# Editing an antibody Fv against a Streptomyces BetR domain-containing protein

The target is a BetR domain-containing protein from Streptomyces: MSSLSGRLRASIAAVMFQTGQTQRDLALVLGVTQGQVSRRQTGTASWSLQDCEVLAAHWGIDPLDLLAGPTQATEALPAREQTS

The starting Fv pairs a heavy chain (HC) with a light chain (LC): VH: EVKLVESGGDLVKPGGSLKLSCAASGFTFSDYFMSWVRQTPDKRLEWVATISKSSGYTYYPDSVKGRFTISRDNAKNTLYLQIDSLKSEDTAIYFCARNGSANIMGYWGQGTSVTVSS VL: DIVMTQSPATLSVTPGDRVSLSCRASQTIRDYLHWYQQKSHESPRLLIKFASTLVSGIPSRFSGSGSGSDFTLSINSVEPEDVGVYYCQNSLSYILTFGGGTKLEIK

Modelled complex:
Amino acid sequence: MSSLSGRLRASIAAVMFQTGQTQRDLALVLGVTQGQVSRRQTGTASWSLQDCEVLAAHWGIDPLDLLAGPTQATEALPAREQTS
Amino acid sequence: EVKLVESGGDLVKPGGSLKLSCAASGFTFSDYFMSWVRQTPDKRLEWVATISKSSGYTYYPDSVKGRFTISRDNAKNTLYLQIDSLKSEDTAIYFCARNGSANIMGYWGQGTSVTVSS
Amino acid sequence: DIVMTQSPATLSVTPGDRVSLSCRASQTIRDYLHWYQQKSHESPRLLIKFASTLVSGIPSRFSGSGSGSDFTLSINSVEPEDVGVYYCQNSLSYILTFGGGTKLEIK
């Protein structure tokens, strides 16, 4: 398993934990089944570059931040918005 | 503190082009995705473009894809929207907005008005 | 695209009334639903994020509820300053969509 693929899975897991999202939530975002998300997160299937772009846009981070690893991915999440 | 100021709205003819600007201050501009949202005369809000921090990724609804180009200059803290092949349905107030987590838009500019008529 | 449907289109009320504004998504969006207020001649203002989280600085008379596809914005006791148009926004996908708005006015 390449360090990039493992790093991407770790980043996705970390962002899911921080946002409180489940694999079912990601399945809705991607338009796939929860089983497909599960296989990608266990490494039995690969996350595609398109998956990375869709998830990153959903989270408001650059796709390259997901590829950089869990610390950079979670630190890239936008700051809490304030109206005053 | 956070401030977004749009400019460049004008009265233009169908088929023309226009470039809108949004000057940002009070935050680290390069840390945020930015969006354009327009409000048509019937008061409906329509998202029209989003750009990533690095400008490497742009996102559009099908309704404007191919005619609208969002861009940014992080050195100048400025967001842009190029609108080509203008149509009457592009008549709207155009707001720039800063995207937060989950693309929540907590900060909006005052808007700039675009009118497309013969 | 996820279609957001708001009702009613217009709501005429008396100050002090408790009101509820409805927003329905064409598919489940979990709690990726946000509420905005737009007063006359102003830009939209974020009121509620993630269906129910009140934004700092927004009066406590505002609250949000719902998840999945049916959402409600409630104003416990309407004040004259609450006049304006209220929009819901879906952010489940990067394709962002807004409801058509509910105009709140005082009788």
């Amino acid at each position: 398993m390449s360090s990039l693929s493992g790093r991407l899975r770790a980043s996705i897991a970390a962002v899911m934990f921080q946002t409180g999202q489940t694999q079912r939530d990601l399945a809705l975002v991607l338009g796939v089944t929860q089983g497909q998300v599960s296989r990608r997160q266990t490494g039995t299937a690969s996350w595609s570059l398109q998956d990375c772009e869709v998830l990153a846009a959903h989270w408001g981070i650059d796709p390259l931040d997901l590829l950089a690893g869990p610390t950079q991915a979670t630190e890239a999440l936008p700051a809490r918005e304030q109206t005053s | 503190e956070v401030k977004l100021v749009e400019s460049g709205g004008d009265l233009v003819k169908p088929g023309g082009s226009l470039k809108l600007s949004c000057a940002a201050s009070g935050f680290t501009f390069s840390d945020y995705f930015m969006s354009w949202v327009r409000q048509t005369p019937d008061k409906r809000l329509e998202w029209v473009a989003t750009i990533s921090k690095s400008s490497g990724y742009t996102y559009y609804p099908d309704s404007v894809k191919g005619r609208f180009t969002i861009s940014r200059d992080n050195a100048k803290n400025t967001l842009y929207l190029q609108i080509d092949s203008l149509k009457s349905e592009d008549t709207a107030i155009y707001f720039c907005a800063r995207n937060g987590s989950a693309n929540i838009m907590g900060y909006w500019g005052q808007g700039t008005s675009v009118t497309v008529s013969s | 695209d996820i279609v957001m449907t708001q009702s009613p289109a217009t709501l005429s009320v008396t100050p002090g009334d408790r009101v509820s504004l409805s927003c329905r998504a064409s598919q489940t969006i979990r709690d990726y639903l946000h509420w905005y207020q737009q007063k006359s001649h102003e830009s939209p203002r974020l009121l509620i994020k993630f269906a129910s989280t009140l934004v700092s600085g927004i009066p406590s008379r505002f609250s949000g509820s719902g998840s999945g596809s049916d959402f409600t914005l409630s104003i416990n006791s309407v004040e004259p300053e609450d006049v304006g148009v209220y929009y819901c926004q879906n952010s489940l996908s990067y394709i962002l969509t807004f409801g058509g708005g509910t105009k709140l006015e005082i009788k």

The LC meets the target's helical residues Asp25, Leu28 and Val29. Both chains touch the helix bearing Glu53, Ala57 and His58, and the HC also covers the Gly60 to Asp62 loop and reaches the C-terminal tail.

All structures and binding effects here are model predictions, not experimental findings. Numbering is sequential along each chain. Each round edits the template, meaning the best design so far.

## Round 1: LC Lys49 to Tyr

With LC Lys49 to Tyr installed, the Fv is predicted to be an equivalent binder. This framework lysine sits near the like charge of target Arg80, whereas tyrosine just brushes Glu81. Removing the apparent repulsion brings no clear benefit, so lysine stays.

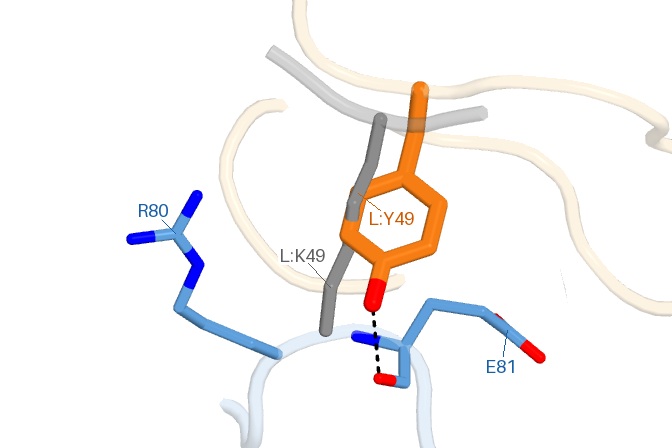
LC Lys49 to Tyr, with the old side chain gray, the new one orange, and target Arg80 and Glu81 blue. Only one of the repeated predictions is pictured each time, with dashes for its possible hydrogen bonds; the description keeps to bonds found in a majority of the models.

## Round 2: LC Thr53 to Pro

Basically, LC Thr53 to Pro leaves predicted binding where it is. The CDR-L2 threonine has no consistent partner, and proline only grazes target Thr83. Elsewhere, HC Lys53 stops packing against target Asp62. The template is unchanged.

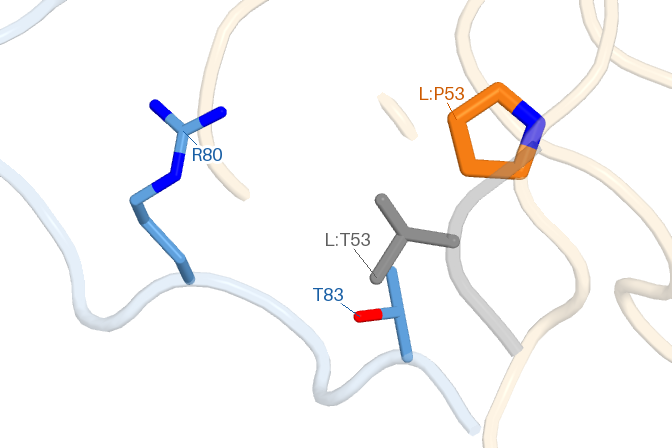
LC Thr53 to Pro, with target Arg80 and Thr83.

## Round 3: HC Tyr107 to Phe

HC Tyr107 to Phe, within CDR-H3, has a neutral influence on modelled binding. Tyrosine lies against target Gln82 and hydrogen-bonds to its backbone, while phenylalanine, lacking the hydroxyl, merely skims Thr83. That bond to the tail seems to be worth little, and the edit is set aside.

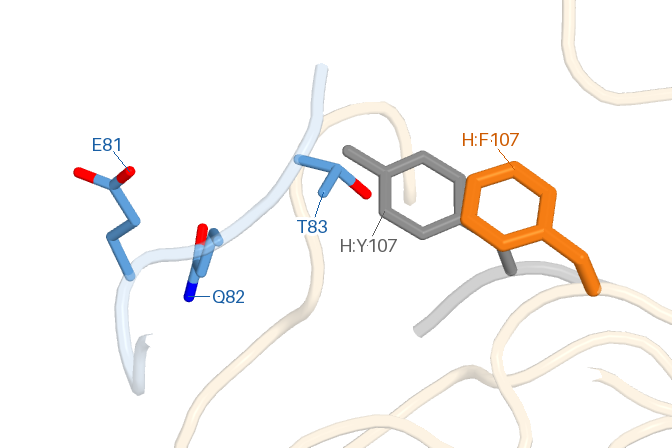
HC Tyr107 to Phe, with target Glu81, Gln82 and Thr83.

## Round 4: HC Tyr57 to Ile

After HC Tyr57 to Ile, the Fv is expected to hold the target far more tightly than the template does. Both side chains at this CDR-H2 position rest on target Glu53 and Pro63, but their neighbors behave differently. HC Ser52 gains a hydrogen bond to target Asp62, HC Tyr59 gains one to the backbone of target Glu53, and HC Ser55 meets target Leu64. LC Tyr94 loses contact with target Ala57.

The smaller, branched side chain may let the whole loop settle closer. HC Ile57 enters the template.

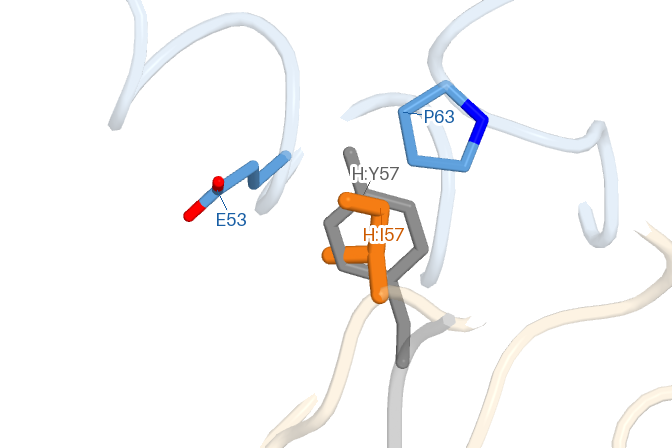
HC Tyr57 to Ile, with target Glu53 and Pro63.

## Round 5: HC Phe33 to Ile

The HC Phe33 to Ile variant's computed affinity is far lower than the template's. In CDR-H1, the ring spans target Ala57, Gly60, Ile61 and Asp62. With isoleucine, the complex cannot be placed reliably, so its contacts are unknown. A flat ring plausibly suits the exposed backbone around a glycine better than a branched chain does. Phenylalanine stays.

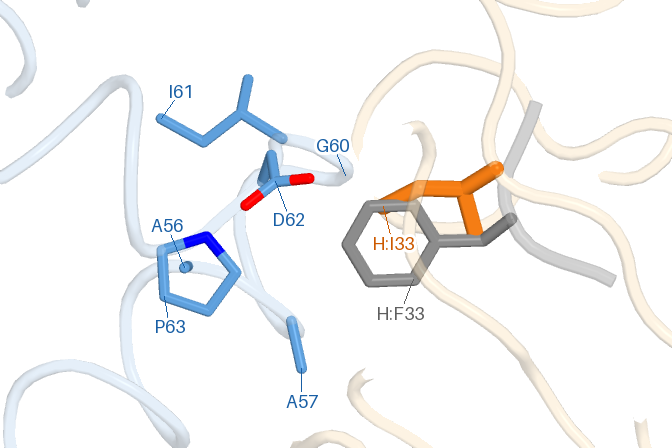
HC Phe33 to Ile, with target Ala57, Gly60, Ile61 and Asp62.

## Round 6: LC Arg30 to Leu

With the template as the baseline, LC Arg30 to Leu raises predicted affinity. The CDR-L1 arginine forms a salt bridge with target Asp25 and leans on Leu28. Leucine gives up the charge pair and packs against both. LC Tyr32 also gains a hydrogen bond to target His58, and LC Ser93 gains one to the backbone of target Val29.

Surface salt bridges compete with water, so a compact nonpolar contact may be worth more here. LC Leu30 is carried forward.

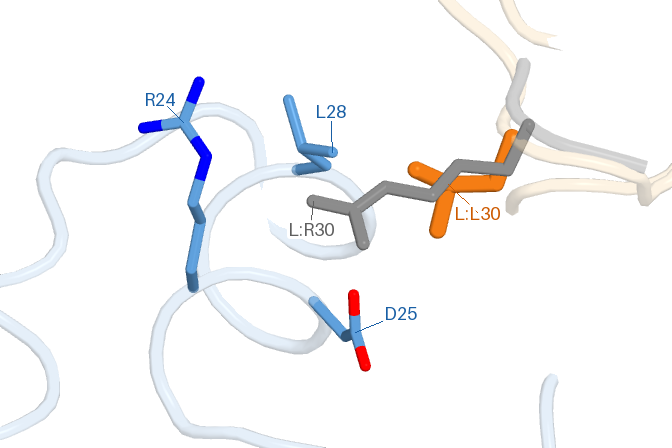
LC Arg30 to Leu, with target Arg24, Asp25 and Leu28.

## Round 7: LC Leu30 to Phe

With LC Leu30 to Phe installed, the Fv is predicted to be a far inferior binder. Leucine fits against target Asp25 and Leu28, but phenylalanine yields no trustworthy arrangement to inspect. Its rigid ring may be too bulky for this spot. The template keeps leucine.

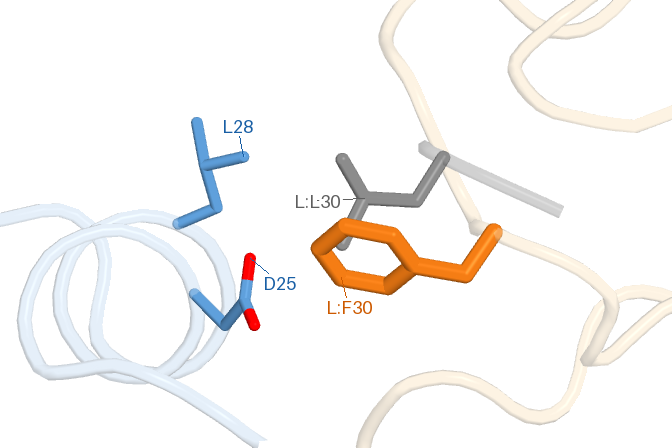
LC Leu30 to Phe, with target Asp25 and Leu28.

## Round 8: HC Tyr59 to Leu

HC Tyr59 to Leu pushes modelled binding sharply downward. This CDR-H2 tyrosine covers target Glu53 and Ala57 and hydrogen-bonds to the Glu53 backbone, whereas leucine scarcely reaches Ala57. The Fv shifts: HC Phe33 loses contact with target Asp62, and HC Lys53 loses hydrogen bonds to target Gly60 and Asp62, although HC Ser54 gains one to Asp62. Tyrosine's reach and hydroxyl probably help position the HC, and it is retained.

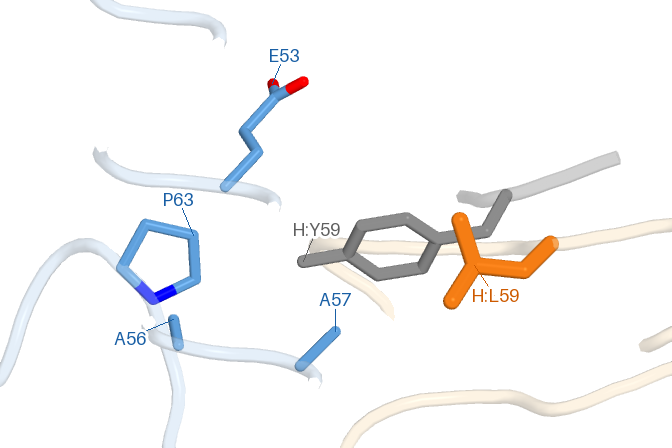
HC Tyr59 to Leu, with target Glu53, Ala56, Ala57 and Pro63.

## Round 9: HC Ala102 to Tyr

HC Ala102 to Tyr, within CDR-H3, is predicted to favor binding. Alanine hardly reaches target His58. Tyrosine packs against His58 and Trp59, and its backbone hydrogen-bonds to that of His58. HC Ser52 adds packing with target Pro63, as does LC Ser93 with target Val29, while LC Tyr32 loses its bond to target His58.

The large ring likely fills unused space beside the target's aromatic side chains. HC Tyr102 joins the template.

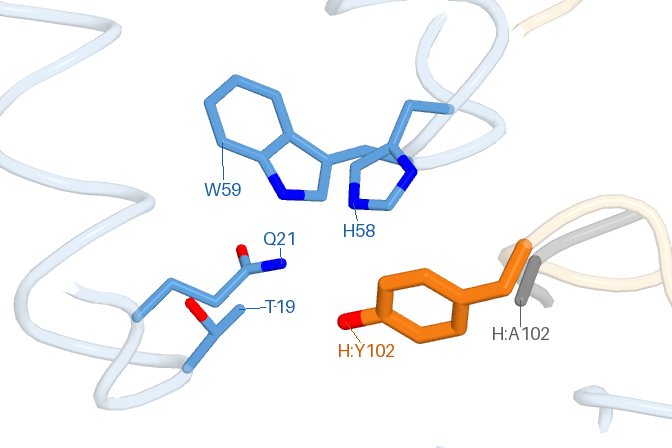
HC Ala102 to Tyr, with target Thr19, Gln21, His58 and Trp59.

## Round 10: HC Ile104 to Leu

After HC Ile104 to Leu, the Fv is expected to hold on about as tightly as the template does. This CDR-H3 position trades packing against target Thr83 for glancing contact with Gln82 and Ser84, and HC Arg98 gains a hydrogen bond to target Ser84. Reshuffling tail contacts appears to matter little, so isoleucine remains.

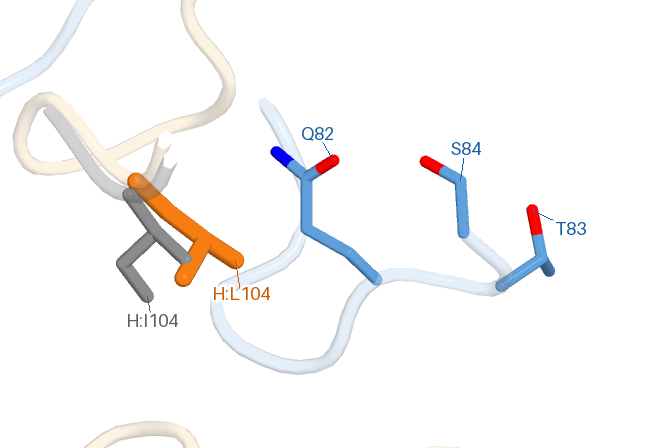
HC Ile104 to Leu, with target Gln82, Thr83 and Ser84.

## Round 11: LC Ser93 to Pro

The LC Ser93 to Pro variant's predicted affinity is lower than the template's. The CDR-L3 serine sits against target Val29 and hydrogen-bonds to its backbone. Proline keeps only a faint contact, and neighboring LC Leu92 loses its backbone bond to target His58. A new bond from HC Lys53 to the backbone of target Ala76 apparently fails to compensate. Proline cannot donate a hydrogen bond and restricts the backbone, either of which could explain the loss. Serine stays.

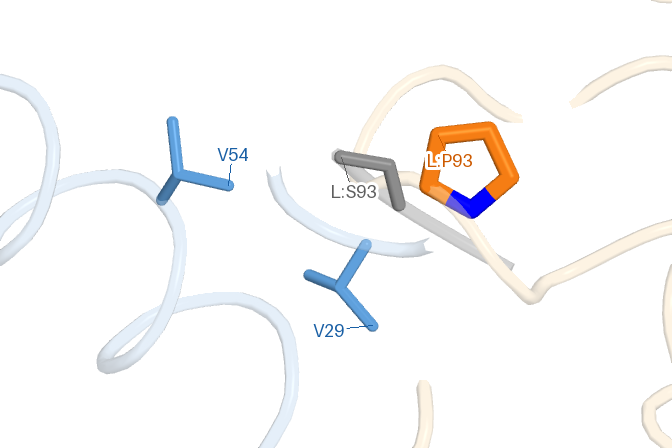
LC Ser93 to Pro, with target Val29 and Val54.

## Round 12: LC Leu30 to Ile

Relative to the template, LC Leu30 to Ile keeps computed affinity at baseline. Both isomers contact target Asp25 and Leu28, suggesting that size and aliphatic character matter more than branching. Leucine is retained.

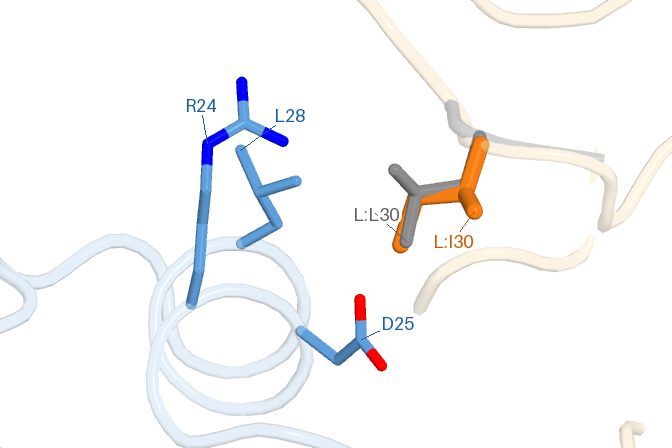
LC Leu30 to Ile, with target Arg24, Asp25 and Leu28.

## Round 13: HC Gly100 to Ser

With HC Gly100 to Ser installed, the Fv is modelled as an equivalent binder. The CDR-H3 glycine only brushes target Thr83 and Ser84, and serine finds no lasting target partner for its hydroxyl. The template keeps glycine.

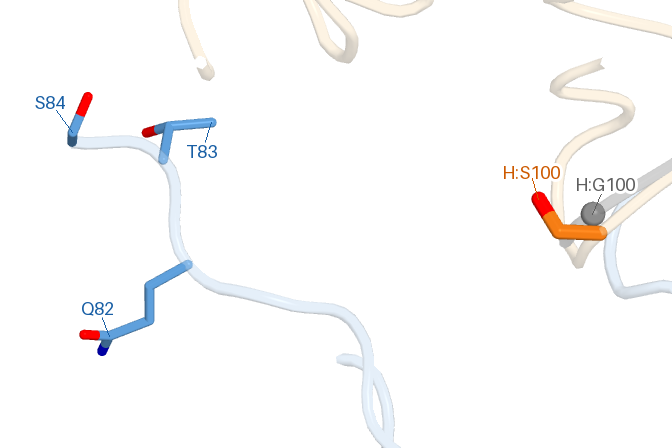
HC Gly100 to Ser, with target Gln82, Thr83 and Ser84.

## Round 14: HC Ser55 to Tyr

Basically, HC Ser55 to Tyr pushes predicted binding neither up nor down. This CDR-H2 position keeps its backbone hydrogen bond to target Asp62 and its contact with Leu64, but swaps a side-chain bond to Asp62 for packing. Contacts of HC Ser52 and Lys53 also rearrange. Gains and losses may cancel, and serine stays.

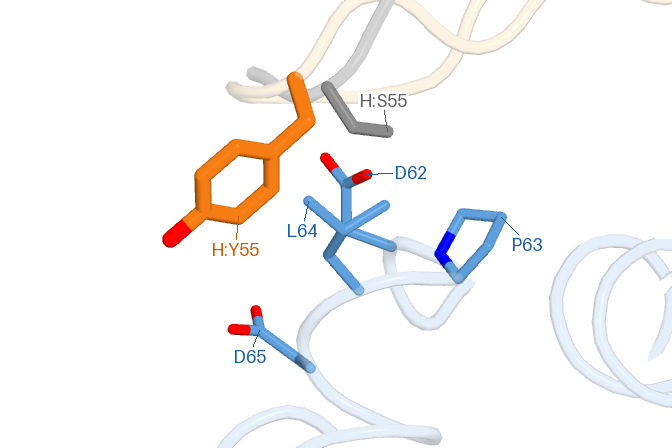
HC Ser55 to Tyr, with target Asp62, Pro63, Leu64 and Asp65.

## Round 15: HC Ile57 to Val

HC Ile57 to Val, within CDR-H2, has a neutral influence on computed binding. Valine still meets target Glu53 and Pro63, so isoleucine's extra carbon seems dispensable. The template is unchanged.

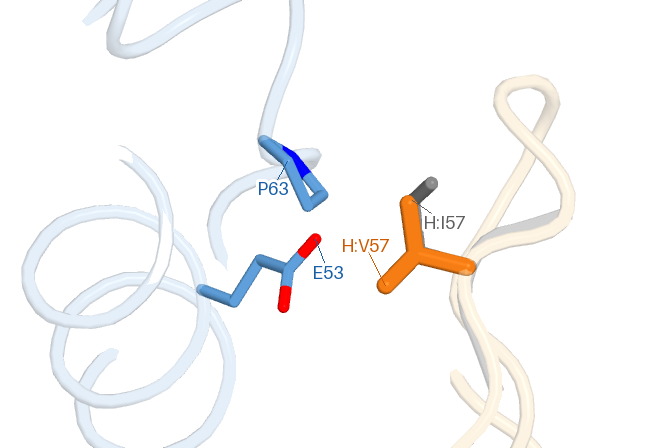
HC Ile57 to Val, with target Glu53 and Pro63.

## The resulting design

The best design carries HC Tyr57 to Ile, LC Arg30 to Leu and HC Ala102 to Tyr, and is predicted to bind far better than the starting Fv.

Its sequence is: VH: EVKLVESGGDLVKPGGSLKLSCAASGFTFSDYFMSWVRQTPDKRLEWVATISKSSGITYYPDSVKGRFTISRDNAKNTLYLQIDSLKSEDTAIYFCARNGSYNIMGYWGQGTSVTVSS VL: DIVMTQSPATLSVTPGDRVSLSCRASQTILDYLHWYQQKSHESPRLLIKFASTLVSGIPSRFSGSGSGSDFTLSINSVEPEDVGVYYCQNSLSYILTFGGGTKLEIK

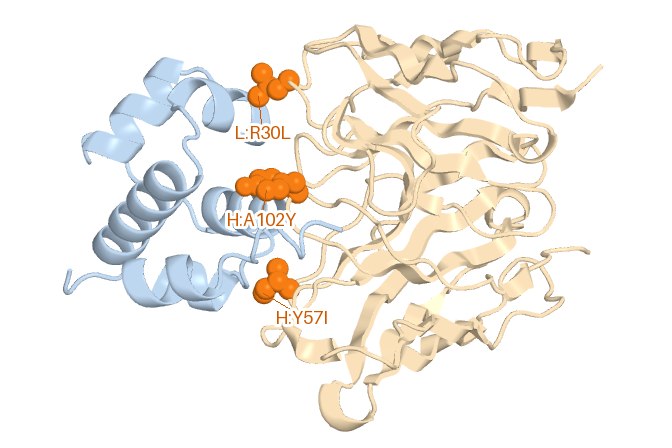
The whole final complex, with the target pale blue, the Fv pale orange and the changed side chains as orange spheres.

## What this target wants

The predictions favor close packing along the target's Glu53 to Leu64 stretch. That means aromatic side chains at HC Phe33, Tyr59 and Tyr102, a compact isoleucine or valine at HC position 57, and CDR-H2 hydrogen bonds to target Asp62. Facing target Asp25 to Val29, they favor leucine or isoleucine at LC position 30 and a hydrogen-bonding serine at LC position 93.

They disfavor the aliphatic replacements tried for HC Phe33 and Tyr59, bulky rings at HC position 57 or LC position 30, and proline at LC position 93. Edits facing the target's tail, Arg80 to Ser84, make little predicted difference.